Changing an antibody Fv against bacterial steroid delta-isomerase

The target, steroid delta-isomerase: MDNTHKIATVHKYVEAFANSDIQLIREIYAEDAVVEDPVGSEPHVGIDAVVRFYEGAFATGARLALTGDVRCAGNAAAFPFKVIMEGIDISPIDVFEFNDAGKVVKMKAYWGG

The starting binder: VH: EVQLQESGPSLVKPSQTLSLTCSVTGDVSKVNNLSWIRKFPGNKLEYMGYITNADLTGYHPSLKSRISITRDTSKNQHYLQLSSVTTEDTATYYCANGSLSYWGEGTLVTVSA VL: DIVLTQSPATLSVTPGDSVSLSCRASQSVELALHWYQQKSHESPRLLIKYASELESGIPSRFSGSGSGTDFTLSINSVETEDFGMYFCQQSLEVLPTFGGGTKLEIK

Folding the sequences together gives this model.
């Protein structure tokens, strides 16, 4: 899988937060996607649960700012970022795993502890 | 394709309230959060504030006592009100989506006695 | 507030020249730095996001570099449609800020 696509997907993810754009979330994730955010919590399984999760996240008004380069290997991209929201100081690392169609099939967010 | 268009009076007297409307047409799904930005004479840009699709607002600290951003989702319209204007509020006013990737055409507002 | 300082204020060039525009931040913005073009009588147009990512539809003669506090927008072989204002913008804070702009004008 081309690293250009993986990096563009990460930027699309950040754009989704800036504009509360749930349609971009649907473009990013596979139908059978699994999101674990943070790692160790109950996963969100399937696109409907994933969309519900991001609708809740968008309702907080949070935005994301990349703090380092997107790092790509194999079918995955890992990226560090900061959550931009008043009173919040969280700097996660997220990992996207892509399927052959270029959709994110698994996401793990490393934060919280 | 999405179009954002600012409208309102081009001339406002000092001490009055400046009221502008941002109308969104075409692919309205591209504008979920809305920002107001102004450009002063001399080409200086100032981010005035935003409203999200959950009605959360954030305002520039120097404007907090005078600014209100609201929206009407049934009309795909967003509103800016700036009270107690002075000649220093003369600027071209723009609306843009949350990621600042789609901008309106801008409207010049002159504050003059 | 993070202050973005752009230099030079004005660049006068002949079409075909290559140029570099500078944006310096008062504190690190990491990679959260974006570039806009604004031609006369037009609204701002996003060129570069996250220091170096070219926005879809923008010609490849535009490129961006930098991180932290020092950022550069480069235009290889300026074309006549490139004349206008260029602004940098940071998104690391809850409210973004813009640089003062660089005017690119014909010599």
């Amino acid at each position: 899988m081309d690293n250009t696509h993986k990096i563009a997907t990460v930027h699309k993810y950040v754009e989704a937060f800036a504009n509360s754009d749930i349609q971009l979330i649907r473009e990013i994730y596979a139908e059978d996607a699994v999101v674990e955010d943070p790692v160790g919590s109950e996963p969100h399984v399937g696109i409907d649960a994933v969309v519900r999760f991001y609708e809740g996240a968008f309702a907080t008004g949070a935005r994301l700012a990349l703090t380092g380069d997107v790092r790509c290997a194999g079918n995955a991209a890992a990226f560090p970022f900061k959550v931009i929201m008043e009173g919040i100081d969280i700097s996660p690392i997220d990992v996207f795993e892509f399927n052959d169609a270029g959709k994110v099939v698994k996401m793990k967010a490393y934060w919280g502890g | 394709e999405v179009q954002l268009q600012e409208s309102g009076p081009s001339l406002v007297k000092p001490s009055q309230t400046l009221s502008l409307t941002c109308s969104v047409t075409g692919d309205v799904s591209k504008v979920n959060n809305l920002s107001w930005i102004r450009k002063f004479p001399g080409n200086k840009l100032e981010y005035m504030g935003y409203i999200t699709n959950a009605d959360l607002t954030g305002y520039h600290p120097s404007l907090k006592s005078r600014i209100s951003i609201t929206r009407d989702t049934s009309k795909n319209q967003h509103y800016l009100q700036l009270s107690s204007v002075t000649t220093e509020d003369t600027a071209t006013y723009y609306c843009a989506n949350g990621s600042l990737s789609y901008w309106g055409e801008g409207t010049l507002v002159t504050v003059s006695a | 507030d993070i202050v973005l300082t752009q230099s030079p204020a004005t660049l006068s060039v002949t079409p075909g020249d290559s140029v570099s525009l500078s944006c310096r931040a008062s504190q690190s913005v990491e990679l959260a730095l974006h570039w806009y073009q604004q031609k006369s009588h037009e609204s701002p147009r996003l060129l570069i996001k996250y220091a170096s990512e070219l926005e879809s539809g923008i010609p490849s003669r535009f490129s961006g570099s930098g991180s932290g506090t020092d950022f550069t927008l480069s235009i290889n072989s300026v074309e006549t449609e490139d004349f206008g204002m260029y602004f940098c913008q940071q998104s690391l804070e809850v409210l973004p800020t813009f640089g003062g702009g660089t005017k690119l004008e014909i010599k």

Residues are numbered sequentially along each chain, without antibody insertion codes. Binder residues are marked heavy or light, and all others belong to the target. The site spans a helical face carrying H11, V14, E15, A18 and N19, the loop residues S20 and D21, a patch at A59 and T60, and strands carrying R63, L66 and I84. At the start, heavy CDR-H1 and CDR-H3 gather around N19, while the light chain reaches H11 and the strands. However plausible they look, all structures and binding effects here are computed, not measured.

Each mutant is made from, and compared with, the working design, meaning the best one so far.

1. Heavy K30R: keep or toss, binding-wise? Keep; predicted binding improves. The lysine in CDR-H1 makes only a backbone hydrogen bond to target N19, whereas arginine forms a salt bridge with D21. Its long reach and broad charged tip probably suit that acidic loop. Heavy N32 and N33 give up backbone bonds to N19, but heavy S99 now bonds to it, and heavy N53 bonds to S20. This mutant becomes the working design.

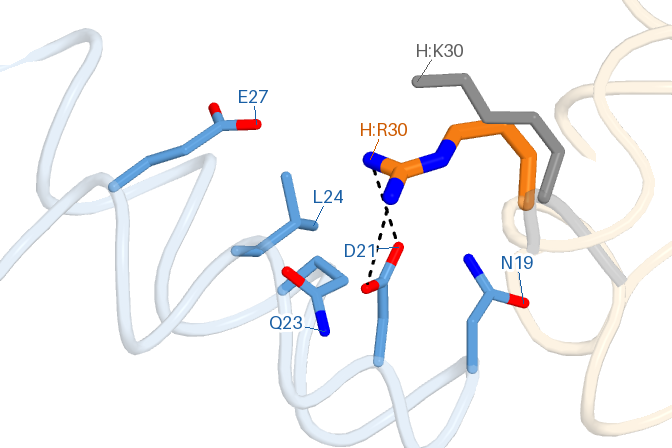
Heavy K30R near target N19, D21 and E27, with the old side chain gray, the new one orange and target residues blue. The close-ups each come from a single predicted structure, whose polar contacts are dashed; the text goes by what most predictions agree on, which may be fewer bonds.

2. Does heavy N32R reduce the binder's affinity for the target? Yes, predicted affinity drops sharply. The asparagine in CDR-H1 hydrogen-bonds to the backbone of target N19 and rests against S20, and arginine keeps only the S20 contact. The binder shifts, losing contact with A59, T60 and T67 while meeting G61 and R63. A short amide seems to fit here where a long cation does not, so heavy N32 stays.

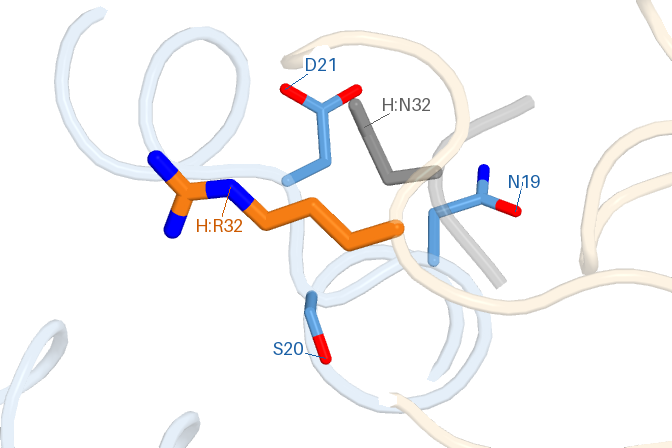
Heavy N32R beside target N19, S20 and D21.

3. What happens to affinity when heavy L56R and light E93Q are introduced together? Modelled affinity falls. In CDR-H2, leucine lies against target T60, while arginine bonds to the T60 backbone and touches G61 and M85. In CDR-L3, the glutamate's backbone hydrogen bond to R63 disappears, and glutamine finds no lasting partner. The binder also moves on the target. Losing the hold on R63 may outweigh the new contacts, but the changes cannot be judged separately, and neither is kept.

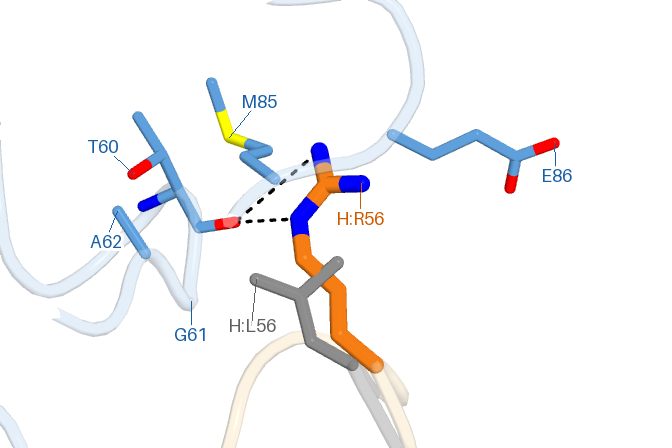
Heavy L56R near target T60, G61 and M85, with the old binder laid onto the new pose.

4. True or false: with heavy R30N and heavy S99W, the binder no longer binds as well as the working design. True, it is predicted to bind far less well, and it cannot be placed reliably on the target. The pair removes the arginine that pairs with target D21 and the CDR-H3 serine that hydrogen-bonds to E15 and N19. Asparagine lacks the charge, and tryptophan may crowd the helix, but there are no trustworthy new contacts to test either idea. Both are dropped.

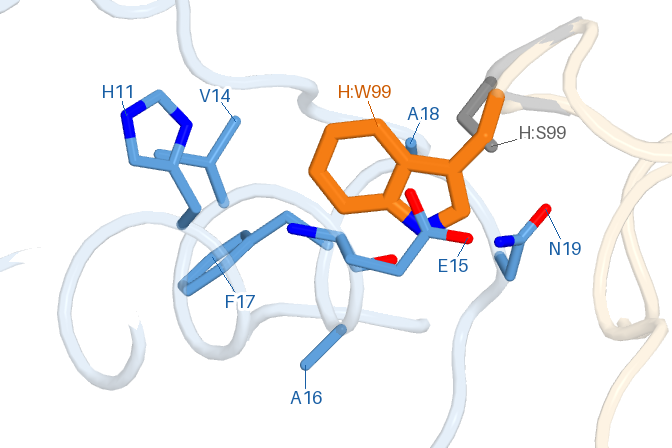
Heavy S99W near target E15, A18 and N19, with the mutant laid onto the earlier design's pose.

5. Light E30G: keep or toss? Keep; binding is expected to improve. The glutamate in CDR-L1 rests on target T67, whereas glycine only grazes L66 and T67. The gains lie elsewhere: light L31 makes a backbone-to-backbone hydrogen bond with L66, light K49 forms a salt bridge with E15, and light Y50 settles against E15. Heavy S99 lets go of E15, and light Y50 of the L64 backbone. Removing the side chain plausibly lets the loop meet the strand's edge. The working design now includes light G30.

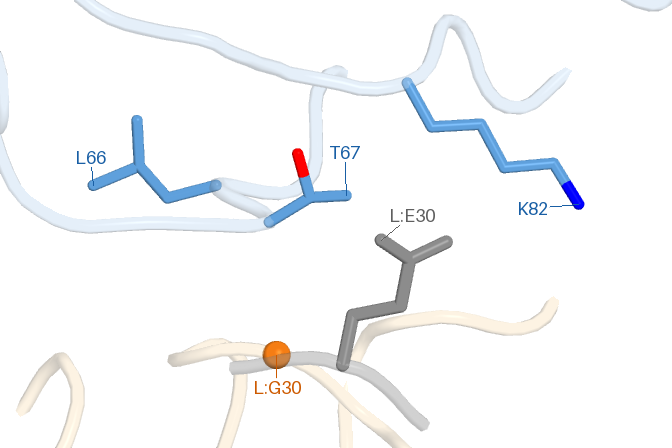
Light E30G beside target L66, T67 and K82.

6. Does light G30Y lower affinity for the target? Yes, computed affinity falls steeply, and no dependable bound arrangement emerges. A large aromatic ring replaces the glycine that skims target L66 and T67. It may block the close approach of the backbones, though there are no new contacts to confirm this. Glycine stays.

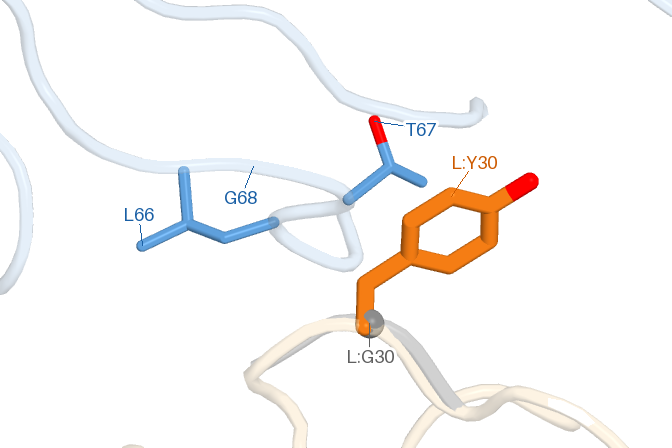
Light G30Y near target L66, T67 and G68, with the mutant laid onto the earlier design's pose.

7. What happens to affinity with heavy Y50E? Predicted affinity holds about steady. The tyrosine in CDR-H2 hardly reaches target R63, and glutamate forms a salt bridge with it. Meanwhile heavy G98 gains a backbone hydrogen bond to R63 and light V94 loses its own. That trade, along with the cost of stripping water from charged groups, may cancel the benefit. The change is not adopted.

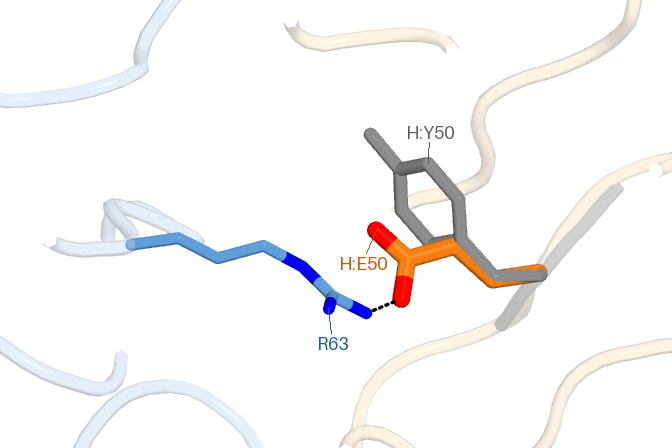
Heavy Y50E beside target R63.

8. True or false: with light E93I, the binder falls short of the working design. True, its modelled binding is much weaker. The backbone hydrogen bond from light E93 to target R63 is lost, and isoleucine merely brushes R63 and I84. Light Y50 also leaves E15. Since the lost bond involves the backbone, the branched side chain may act by altering the loop's shape, and losing a negative charge near R63 could add to the cost. Glutamate stays.

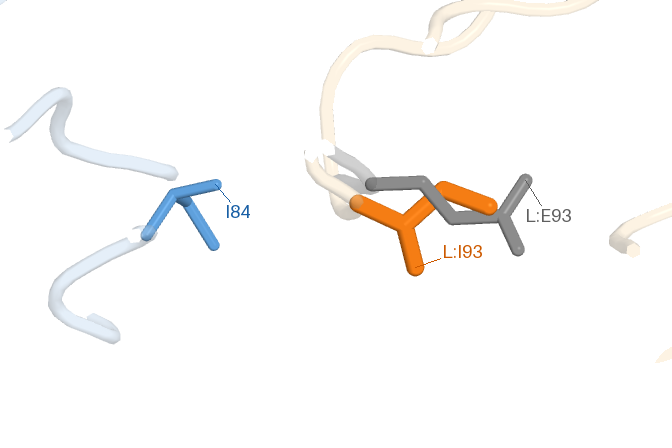
Light E93I near target I84.

9. Light E53S: keep or toss, for binding? Either; predicted binding is about the same. The glutamate in CDR-L2 both hydrogen-bonds to target H11 and lies against it, and serine retains just the bond. Light K49 and Y50 leave E15 while heavy S99 regains it, and light V94 moves from I84 to M85. A small polar partner appears sufficient for H11. With nothing gained, the working design retains glutamate.

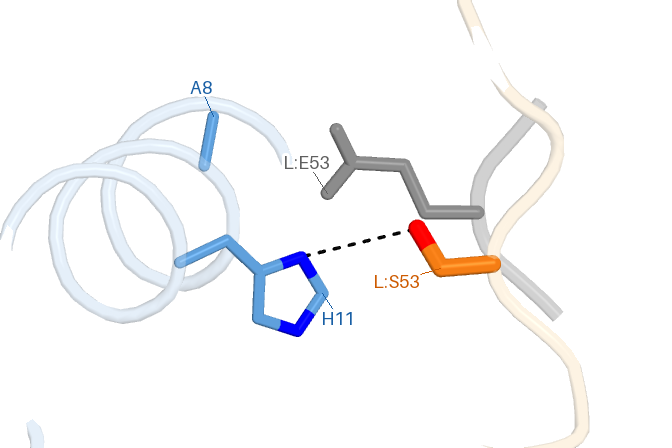
Light E53S near target A8 and H11.

10. Do heavy S99T and light E93Y reduce affinity? Yes, the prediction is a large decrease. Serine bonds to target N19 through both backbone and side chain, whereas threonine only leans on E15. Tyrosine gives up the glutamate's backbone bond to R63 for glancing contact with R63, K82 and I84, and light L92 gains contact with K82. Either lost anchor could explain the result, so threonine alone cannot be blamed. Neither change is kept.

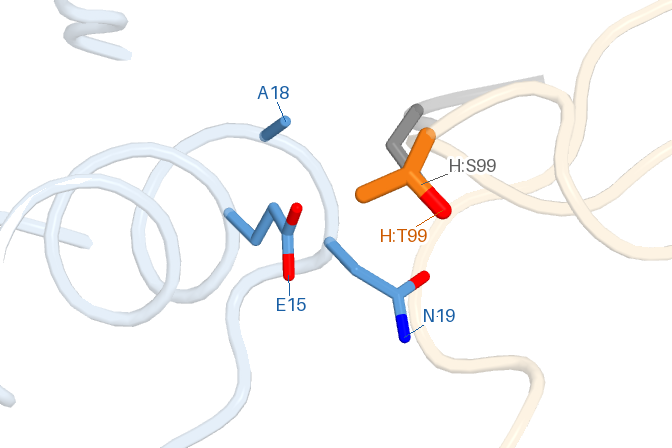
Heavy S99T beside target E15, A18 and N19.

11. What happens to affinity when light G30V is introduced? Computed affinity falls a long way. Valine sits on target T67, which glycine only skims, but the backbone bond between light L31 and L66 breaks. Light K49 and Y50 leave E15, and the contacts largely revert to those seen with glutamate here. Glutamate, tyrosine and valine all trail glycine, suggesting that this position needs room or backbone freedom more than contact. Glycine stays.

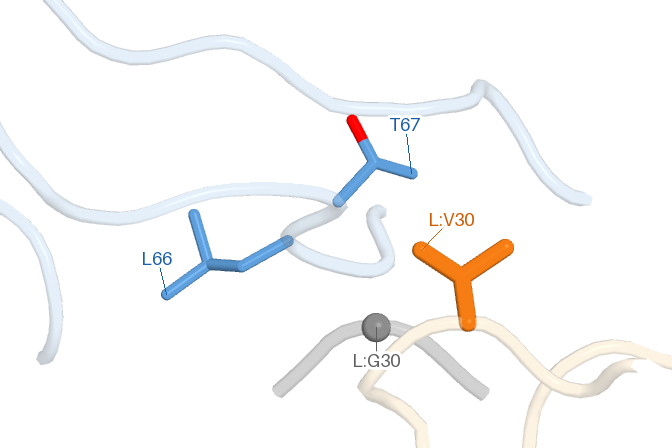
Light G30V beside target L66 and T67.

12. True or false: with heavy S99H, the binder no longer matches the working design. True, it is expected to bind much less well. Histidine keeps the backbone hydrogen bond to target N19 and presses on E15 and A18, but the serine's side-chain bond to N19 is gone. Light S91 gains a backbone bond to R63, and light Y50 leaves E15. This lone change suggests that a small hydroxyl suits the spot better than a ring, even a polar one. Serine stays.

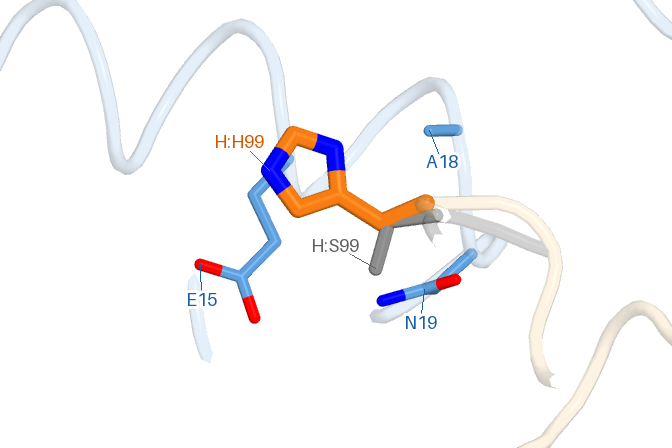
Heavy S99H beside target E15, A18 and N19.

13. Heavy S99L with light L95M: keep or toss? Toss; predicted binding worsens greatly. Leucine at heavy 99 rests on target E15 and makes none of the serine's bonds to N19. At light 95 in CDR-L3, methionine only grazes R63, as leucine does. The contacts point to heavy 99, in line with the other mutants there, although the methionine is never tested alone.

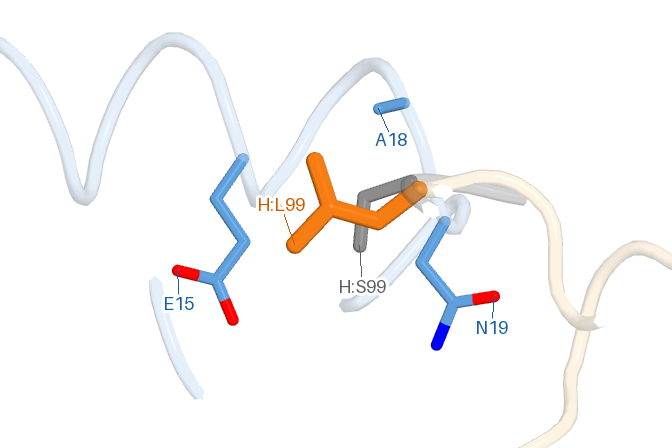
Heavy S99L beside target E15, A18 and N19.

14. Do heavy N33D and light E53Q weaken the binder's affinity? Yes, modelled affinity decreases heavily. Aspartate in CDR-H1 keeps the hydrogen bond to target S20 but loses the asparagine's bond to the A18 backbone and its contact with N19. Glutamine holds H11 much as glutamate does. Light Y50 comes away from H11, E15 and L66, despite gains for light L31 and L92 along the strands. Aspartate cannot donate a hydrogen bond to a backbone carbonyl, which makes it the likelier, though unproven, cause. Both are dropped.

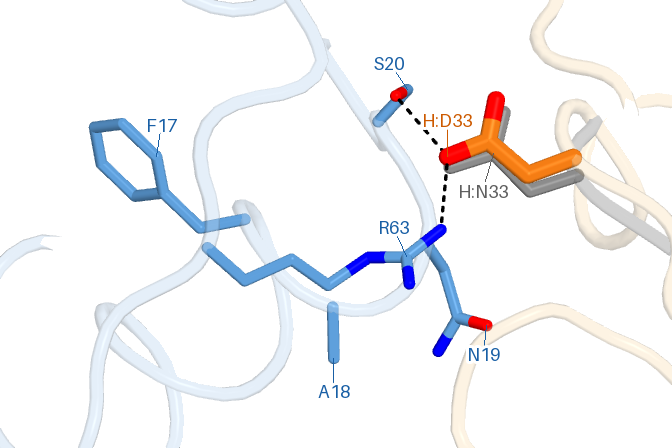
Heavy N33D among target A18, N19, S20 and R63.

15. What happens to affinity with heavy A54M? Predicted affinity falls. Alanine and methionine at this CDR-H2 position both rest on target A59, so the longer chain finds no new partner. Heavy N33 loses contact with N19 and light Y50 with E15, while the light chain gains contacts at R63, L66 and M85. These mixed shifts do not clearly explain the decline. Alanine stays.

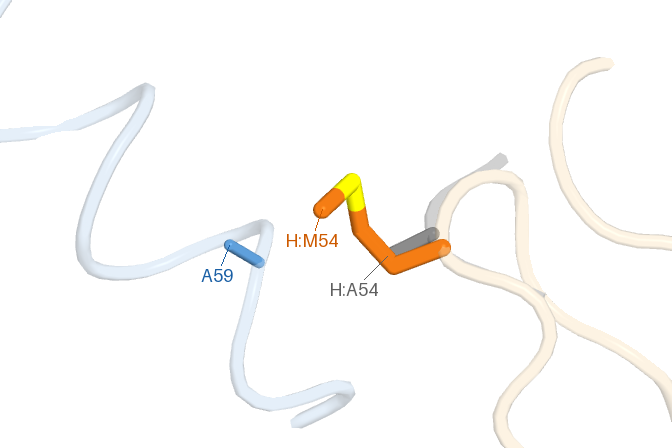
Heavy A54M beside target A59.

16. True or false: with light Y50H and light S91D, the binder no longer binds as well as the working design. False; it is predicted to bind better. Histidine in CDR-L2 keeps the tyrosine's contacts with target H11, V14 and L66, but not E15, which light K49 also releases. In CDR-L3, serine scarcely meets A65 and I84, whereas aspartate makes a salt bridge and a backbone hydrogen bond with R63. Light L31 adds contact with L66, and light V94 moves from I84 to M85. The charge pairing is an appealing explanation, but neither change is tested alone. Both are carried forward.

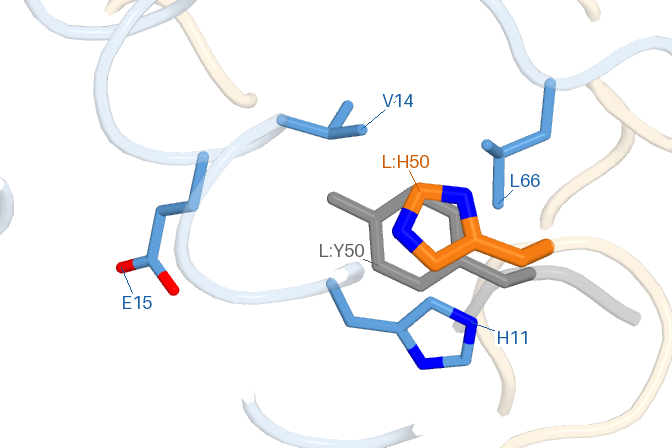
Light Y50H beside target H11, V14, E15 and L66.

The best design overall combines heavy K30R with light E30G, Y50H and S91D. It is predicted to bind far better than the starting binder, and its interface is modelled with confidence.

Its sequence: VH: EVQLQESGPSLVKPSQTLSLTCSVTGDVSRVNNLSWIRKFPGNKLEYMGYITNADLTGYHPSLKSRISITRDTSKNQHYLQLSSVTTEDTATYYCANGSLSYWGEGTLVTVSA VL: DIVLTQSPATLSVTPGDSVSLSCRASQSVGLALHWYQQKSHESPRLLIKHASELESGIPSRFSGSGSGTDFTLSINSVETEDFGMYFCQQDLEVLPTFGGGTKLEIK

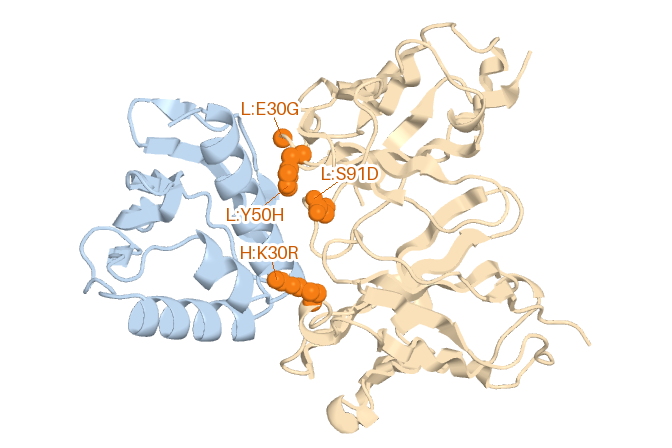
The whole final complex, with the target pale blue, the binder pale orange and the side chains that differ from the start as orange spheres.

Around target A18, N19 and S20, the predictions favor compact hydrogen-bonding residues: asparagine at heavy 32 and 33 and serine at heavy 99, supported by the backbone of heavy G98. They favor arginine at heavy 30, which in the final design pairs with both D21 and E27, and alanine over methionine at heavy 54, against A59.

On the light chain, they favor glycine at 30, apparently so that light L31 can bond to the L66 backbone. Target R63 is held by aspartate at light 91 and the backbones of light E93 and V94, with glutamate preferred at 93. A ring at light 50 covers H11, V14 and L66, and either glutamate or serine at light 53 serves H11.

The predictions argue against bulk at light 30, heavy 32 or heavy 99, and against trading hydrogen bonds to N19 or R63 for loose nonpolar contact. Even a new salt bridge may bring no predicted gain when an existing bond is lost with it.